The starting design is a helical minibinder of 90 residues that lays its fifth helix across a transglycosylase SLT domain-containing protein from Silvanigrella. All structures and binding outcomes here are computed predictions, and none comes from an assay.

Target sequence: MLDLISIAALCAPNVATDTILSIIKTESNGNHLVINDNTTRSSYKPVTKDDAINMSFILIKKGHNLDFGLMQINLVNAKKFHLTLNNLFDPCENIKVGAKILTDNFIKTSRENSNEQIALLKAVSMYNTGSSHKGFSNGYVKKVLGNAKIIKLPPDYSEKVID

Starting binder sequence: MTEKEYKKLKKLLKKAKKDFGLIDTATLADIASLGKLGKVSKKEAKKYRKKIMKTKAYKKFRKAYEKINGKKATDDEVLYDIVFWKLIEE

Backbone model:
């Protein structure tokens, strides 16, 4: 909220700000404390960071598959990047990691697609599903695109796809 | 953080666990939350936090932790990360 536009621009300088904000809207509706539990298909919105961390401890102890924060970073990726719960619930650190995942996806899809917009949408599909295609059929890409239309930015923030 | 930085913190954390006694993960989480989870009272949690923070091993871990993260940390931030690292190892 406060300054998600500025935070996205600062912490994900290589990805178009409207792309980052569209994914944030889709994934967490801008709530940096959201926990989605993929094991039980439950969503939690703790009021404080302390509550978010303590709820996460309970769910991690149970072995649940969890997504964290603004860009819904999965616990598997958190371990891969040596992130902690403090990082996952920090807006900037969460965005940095989400942007890195999207960029890594885009590198892969760009090898198969010379059209940057198509490659980006396939990278967005991969962000949700790990598949360049399943995010289209499950409606995820459509939702991200719909949120991008709602998010109006000054022209200087929406100039690039991924740098 | 880099793999090298992570390994350094993990090595220091292993030593810290040996030096200030073995505290199980659920109890350590409640110490970090100041008794919010109901395993210890707030007063007991504060007492245990002070005991932990005085140990040489914790001080060494915290110094490396703050250097790697590039900023000062609150006591609860450090303890929450210690709990997290214990949980993902179990």
């Amino acid at each position: 909220m406060l300054d998600l536009i500025s935070i996205a621009a600062l912490c994900a300088p290589n990805v178009a700000t409207d792309t980052i904000l569209s994914i944030i809207k889709t994934e967490s509706n801008g709530n940096h404390l959201v926990i989605n539990d993929n094991t039980t298909r439950s969503s939690y919105k703790p009021v404080t960071k302390d509550d978010a961390i303590n709820m996460s401890f309970i769910l991690i102890k149970k072995g649940h598959n969890l997504d964290f924060g603004l860009m819904q970073i999965n616990l598997v990726n958190a371990k891969k990047f040596h992130l902690t719960l403090n990082n996952l619930f920090d807006p900037c650190e969460n965005i940095k990691v989400g942007a890195k995942i999207l960029t890594d996806n885009f590198i892969k899809t760009s090898r198969e697609n010379s059209n940057e917009q198509i490659a980006l949408l396939k990278a967005v599909s991969m962000y949700n599903t790990g598949s360049s295609h399943k995010g289209f059929s499950n409606g995820y890409v459509k939702k991200v695109l719909g949120n991008a239309k709602i998010i109006k930015l000054p022209p200087d923030y929406s100039e690039k796809v991924i740098d | 953080m880099t793999e090298k930085e992570y390994k350094k913190l993990k090595k220091l954390l292993k030593k810290a666990k040996k030096d200030f006694g073995l505290i199980d993960t659920a109890t350590l989480a409640d110490i970090a939350s100041l008794g919010k989870l109901g395993k210890v009272s707030k007063k007991e949690a504060k007492k245990y936090r002070k005991k932990i923070m005085k140990t040489k091993a914790y001080k060494k871990f915290r110094k490396a932790y703050e250097k790697i993260n590039g900023k000062k940390a609150t006591d609860d931030e450090v303890l929450y990360d210690i709990v997290f690292w214990k949980l993902i190892e179990e």

On one side of the site, a target helix presents D50, I53, N54, F57, I60 and K61. On the other, a loop carrying H82 and T84 leads into L85 and N86. The binder's fifth helix touches both, with Y80, V83 and L87 against the target's F57, F84 on a largely hydrophobic patch, and E77 and D81 at the target's N86. The binder's M1, E3 and Y6 gather around the target's H82, and its K36 forms a salt bridge with the target's D51. Each variant is built on the best design so far, the reference, and compared with it.

The first variant swaps Y to V at position 80 and F to D at position 84. The binder's Y80 rests on the target's D50, I53 and F57 and hydrogen bonds to N54, while F84 contacts the target's I60, L75, T84 and L85. Following these swaps, the binder is predicted to bind far more weakly. No reliable pose emerges, so there are no new contacts to read. Trading a phenyl ring for a carboxylate on a greasy patch is probably costly, but the shorter side chain at 80 may contribute too.

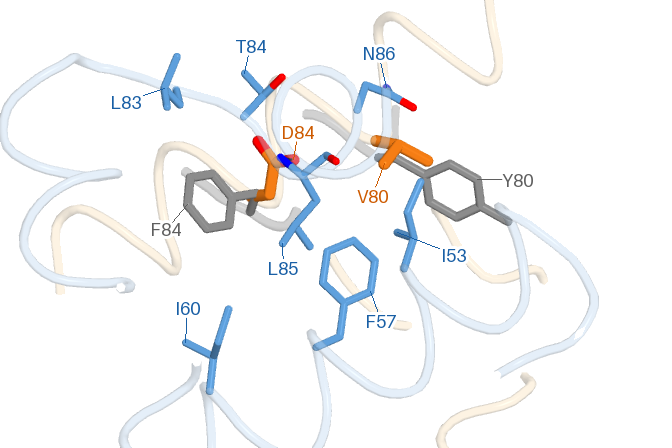
Y to V at 80 and F to D at 84 near the target's I53, F57, I60, T84 and L85, with old side chains gray, new ones orange and target residues blue. Here and below, any dashes link polar atoms that lie close in one sampled model; the description keeps to bonds found in a majority of the models.

Next come D to E at position 81 and E to R at position 90. The binder's D81 hydrogen bonds to the target's T84 and N86, and E90 only grazes the target's K61. In silico, affinity falls well below that of the reference. E81 reaches the backbone of the target's L85 and N86, while R90 finds no lasting partner. Nearby, the binder's E77 and Y80 lose hydrogen bonds and W85 leaves the target's T84. An extra methylene at 81 may push the helix out of place, though the charge reversal at 90 cannot be excluded.

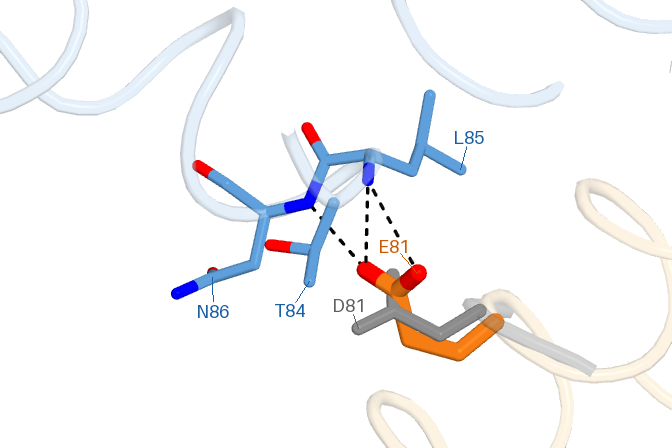
D to E at 81, beside the target's T84, L85 and N86.

Again from the starting design, we have F to A at position 20 and E to Q at position 90. F20, in the binder's first helix, has no consistent contact with the target, and E90 has only its glancing one. This pair seems to hurt predicted binding badly, and leaves the binder's placement uncertain. The old contacts do not explain it. F20 may support the binder's own fold, but the two swaps cannot be separated.

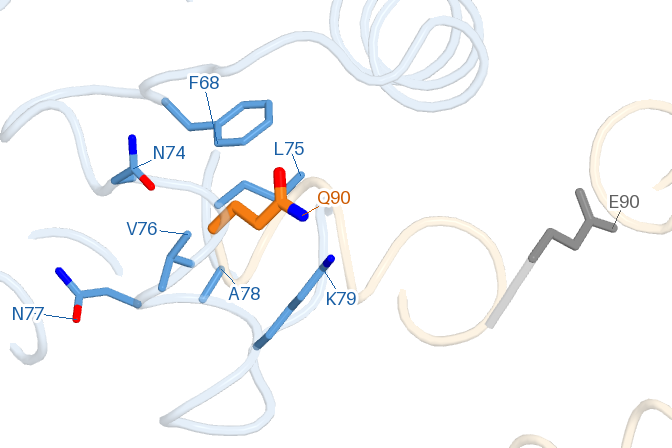
E to Q at 90, with the variant laid onto the earlier design's pose and the target's F68 and N74 through K79 drawn.

A single swap follows, K to V at position 17, where the binder's lysine makes no sustained contact with the target. For this variant, the modelled interface binds better. The valine makes none either, so any benefit is presumably indirect. V17 is carried forward in the new reference.

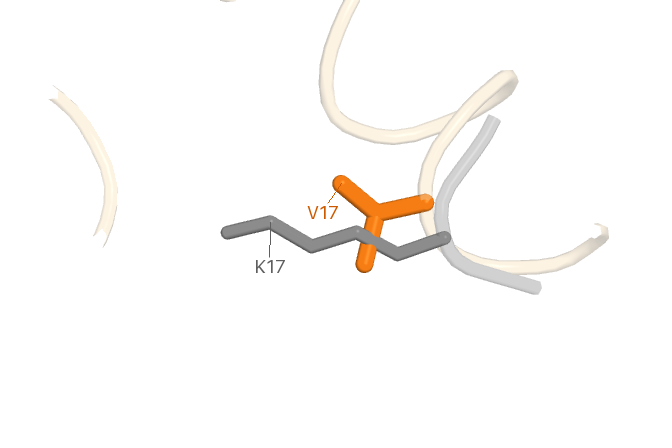
K to V at 17, with no target residue close enough to draw.

The next swap is E to W at position 3, where the binder's glutamate hydrogen bonds to the target's H82. Here predicted binding suffers. The tryptophan only brushes the histidine, so it appears to give up a polar contact without earning useful packing in return. The reference keeps E3.

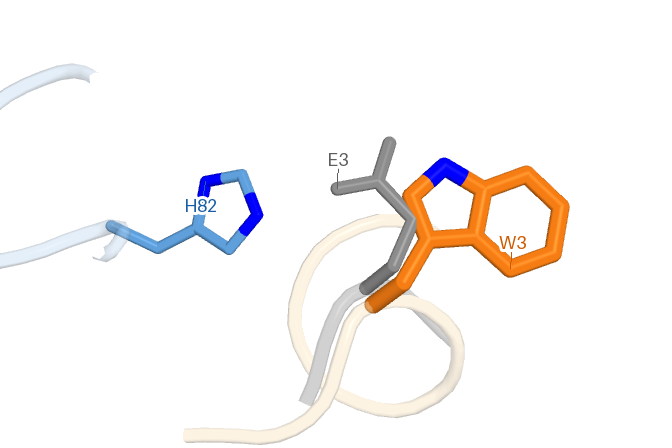
E to W at 3, next to the target's H82.

Now take A to M at position 29 with Y to Q at position 80. Both binder residues touch the target's F57, and Y80 also contacts D50, I53 and N54. With these swaps, the binder is expected to bind more strongly. M29 spans the target's F57 and K61. Q80 stays against I53 and F57, and its amide hydrogen bonds to D50 and N86, linking the two sides of the site. Elsewhere, the binder's M1 gains a backbone hydrogen bond with the target's F81, Y65 meets the target's T84, and K71 bonds to the target's N87, while the binder's L37 leaves N54 and D81 loses its bond to T84. Fuller packing and better placed polar groups could both help, so neither swap gets sole credit. Both enter the reference.

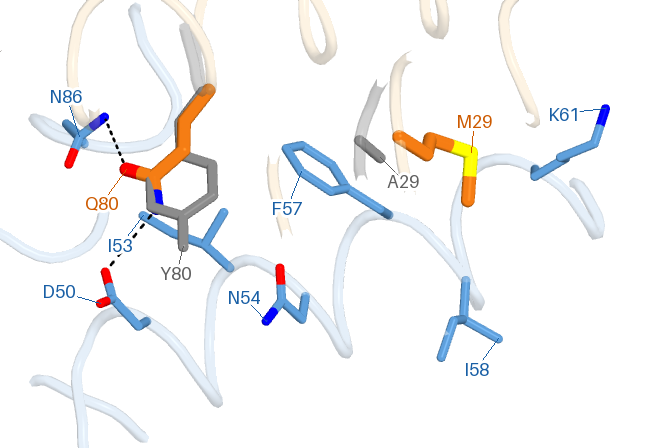
A to M at 29 and Y to Q at 80, among the target's D50, I53, N54, F57, K61 and N86.

On that background come N to Q at position 69 and W to F at position 85. The binder's N69 just reaches the target's T84 and N87, while W85 lies on T84 and hydrogen bonds to the backbone of the target's L83. Computed affinity improves over the reference. Q69 now hydrogen bonds to the target's N87, which the binder's K71 releases, and F85 stays on T84. The longer amide may suit the distance to N87, and the indole's hydrogen bond looks dispensable, at least in this pairing. Both swaps are kept.

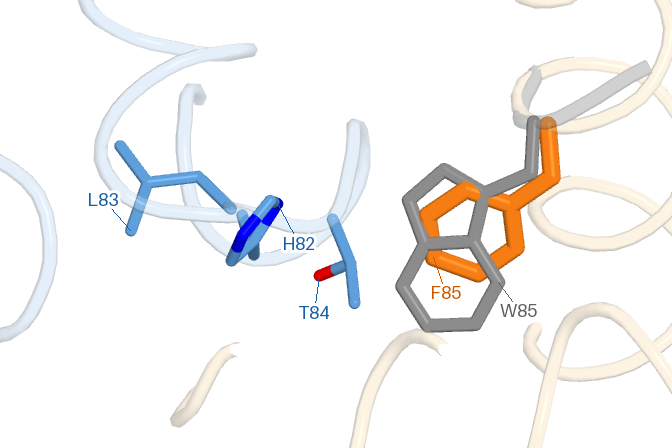
W to F at 85, beside the target's H82, L83 and T84.

The following variant has L to P at position 37 and D to N at position 81. In the reference, the binder's L37 leans on the target's I58, and D81 hydrogen bonds to N86 and to the backbone of L85 and N86. In the prediction, this pair hurts binding severely. P37 still touches I58, and N81 retains a bond to N86, but the bonds to the target backbone disappear. The binder's E77 and Q80 lose their bonds to N86, and M1 its bond to F81. A carboxylate probably accepts backbone hydrogen bonds here better than an amide does, although proline could also distort the binder's loop.

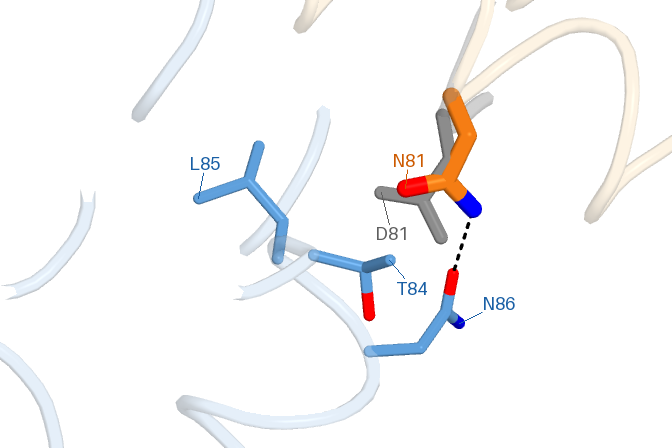
D to N at 81, facing the target's T84, L85 and N86.

Then we have E to K at position 77 and F to L at position 84. The binder's E77 sits against the target's N86 and bonds to it through the backbone, while F84 covers the patch around the target's I60 and L75. The modelled interface binds far worse, with no dependable pose. Leucine is hydrophobic but may not fill the space the ring does. The charge reversal at 77 is an equally open explanation.

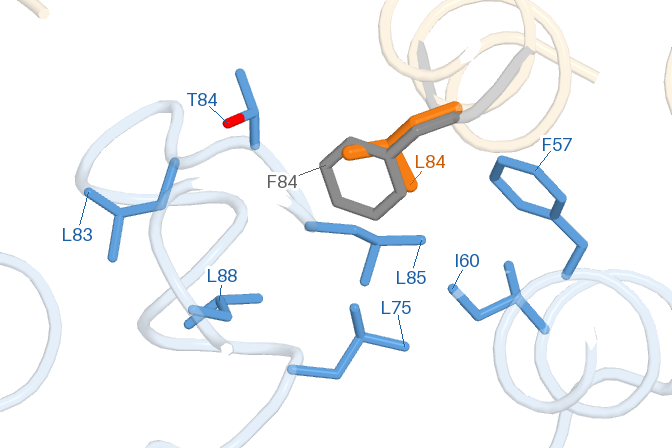
F to L at 84, surrounded by the target's F57, I60, L75, T84, L85 and L88.

Position 26 is next, with A to E, where the binder's alanine makes only slight contact with the target's K61. Predicted binding is essentially unaffected. The glutamate lies against the lysine without forming a salt bridge, perhaps because both are well solvated at this edge. The reference keeps alanine.

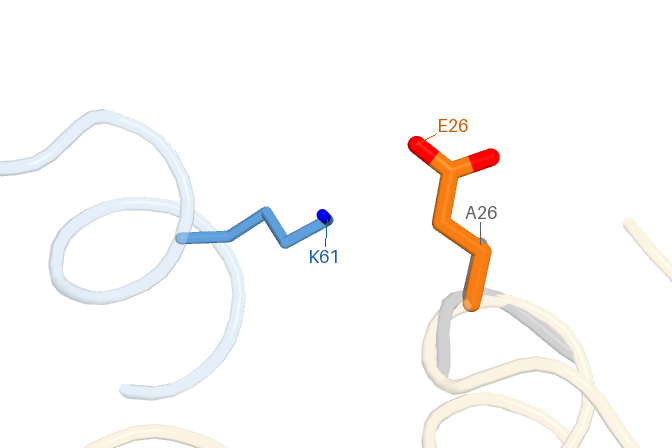
A to E at 26, near the target's K61.

In the same binder helix, I to V at position 31 changes a residue with no regular target contact. The binder is predicted to bind about as strongly as before. Valine also stays clear of the target, and the loss of a methyl group seems tolerated. The swap is not retained.

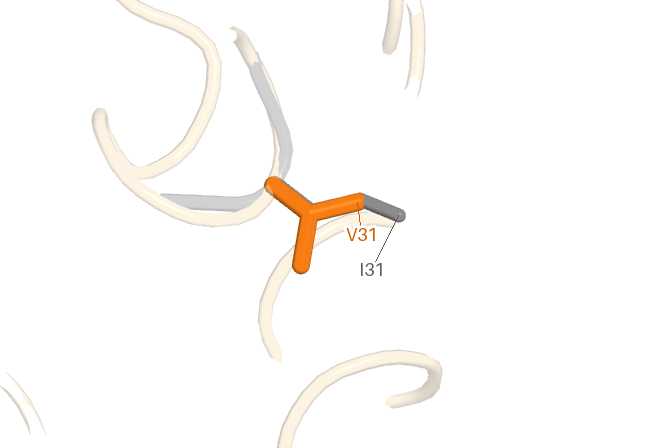
I to V at 31, with no target residue within drawing range.

Another variant combines M to L at position 1 with D to W at position 81. The binder's M1 touches the target's H82 and pairs backbone to backbone with F81, while D81 holds the target's L85 and N86. In silico, affinity drops steeply from the reference. L1 keeps only the H82 contact, and W81 rests on T84 with none of the aspartate's hydrogen bonds. The binder's Q69 and E77 lose their bonds too, and F85 comes off T84. A bulky indole probably suits this polar spot poorly, though it has not been tried alone.

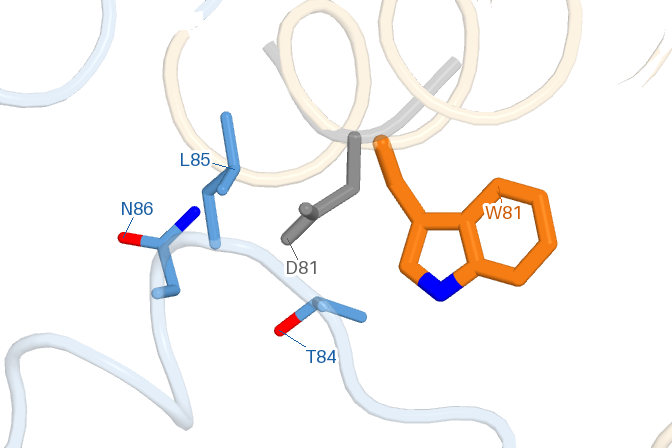
D to W at 81, against the target's T84, L85 and N86.

Consider next A to R at position 32 and F to N at position 85. The binder's A32 skims the target's F57, and F85 lies on T84. Together the swaps appear very damaging to predicted binding. R32 gains a salt bridge with the target's D50 and contacts I53, but N85 has no stable contact, and the binder's M1, Q69 and E77 all lose hydrogen bonds. Removing the ring may loosen the grip on the loop side, or the arginine may shift the binder.

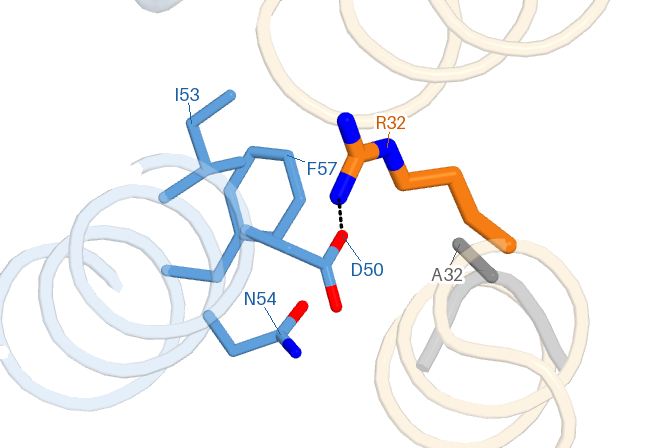
A to R at 32, near the target's D50, I53, N54 and F57.

We then have E to H at position 3 and S to R at position 33. The binder's E3 bonds to the target's H82, and S33 is just within reach of N54. On this pair, computed binding suffers. H3 still bonds to H82, and R33 forms a salt bridge with the target's D50, bonds to N54 and touches F57. However, the binder's Q80 loses its bond to D50, K36 switches from D51 to D50, and M29 leaves K61. The arginine may displace useful contacts as it makes its own, or position 3 may prefer an acid, which would also fit the tryptophan result.

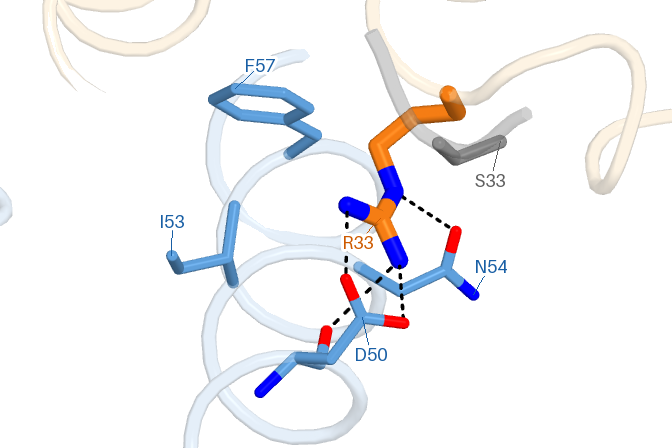
S to R at 33, by the target's D50, I53, N54 and F57.

Back at position 26, A to T replaces the binder alanine that grazes the target's K61. Predicted affinity is on par with the reference. Threonine makes similarly slight contact, and together with the glutamate result this suggests a permissive position. Alanine stays.

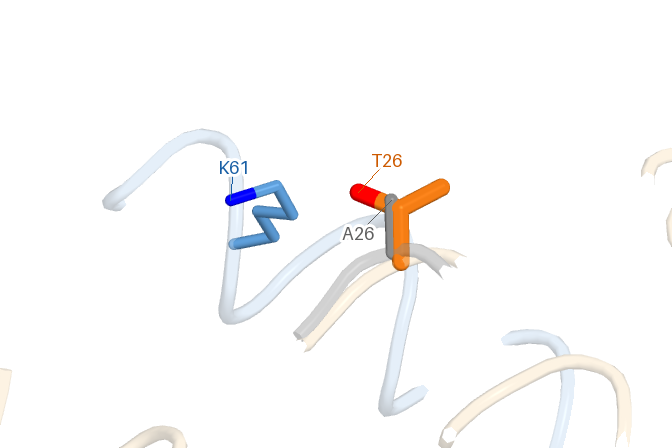
A to T at 26, close to the target's K61.

The best design overall is therefore the one carrying V17, M29, Q69, Q80 and F85. Its modelled interface is confident, and it is predicted to bind far better than the starting design.

Final binder sequence: MTEKEYKKLKKLLKKAVKDFGLIDTATLMDIASLGKLGKVSKKEAKKYRKKIMKTKAYKKFRKAYEKIQGKKATDDEVLQDIVFFKLIEE

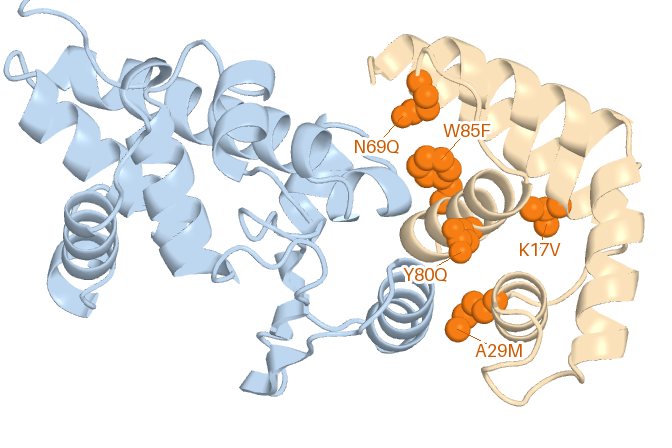
The final complex, with the target pale blue, the binder pale orange and side chains that differ from the start as orange spheres.

For this target, the predictions favor a hydrophobic center with well-fitted polar contacts around it. On the binder, that means F84 on the target's I60, L75 and L85, with M29, V83 and L87 covering F57 and an aromatic ring at 85 over T84. They favor aspartate at 81 for the target's L85 and N86 backbone, glutamine at 80 to bridge D50 and N86, glutamine at 69 for N87, and glutamate at 3 for H82. Away from the interface they prefer valine to lysine at 17, while 26 and 31 tolerate the swaps tried. They argue against replacing D81 or F84, removing the ring at 85, or reaching for the target's D50 with arginine at 32 or 33, although all of those warnings rest on paired swaps.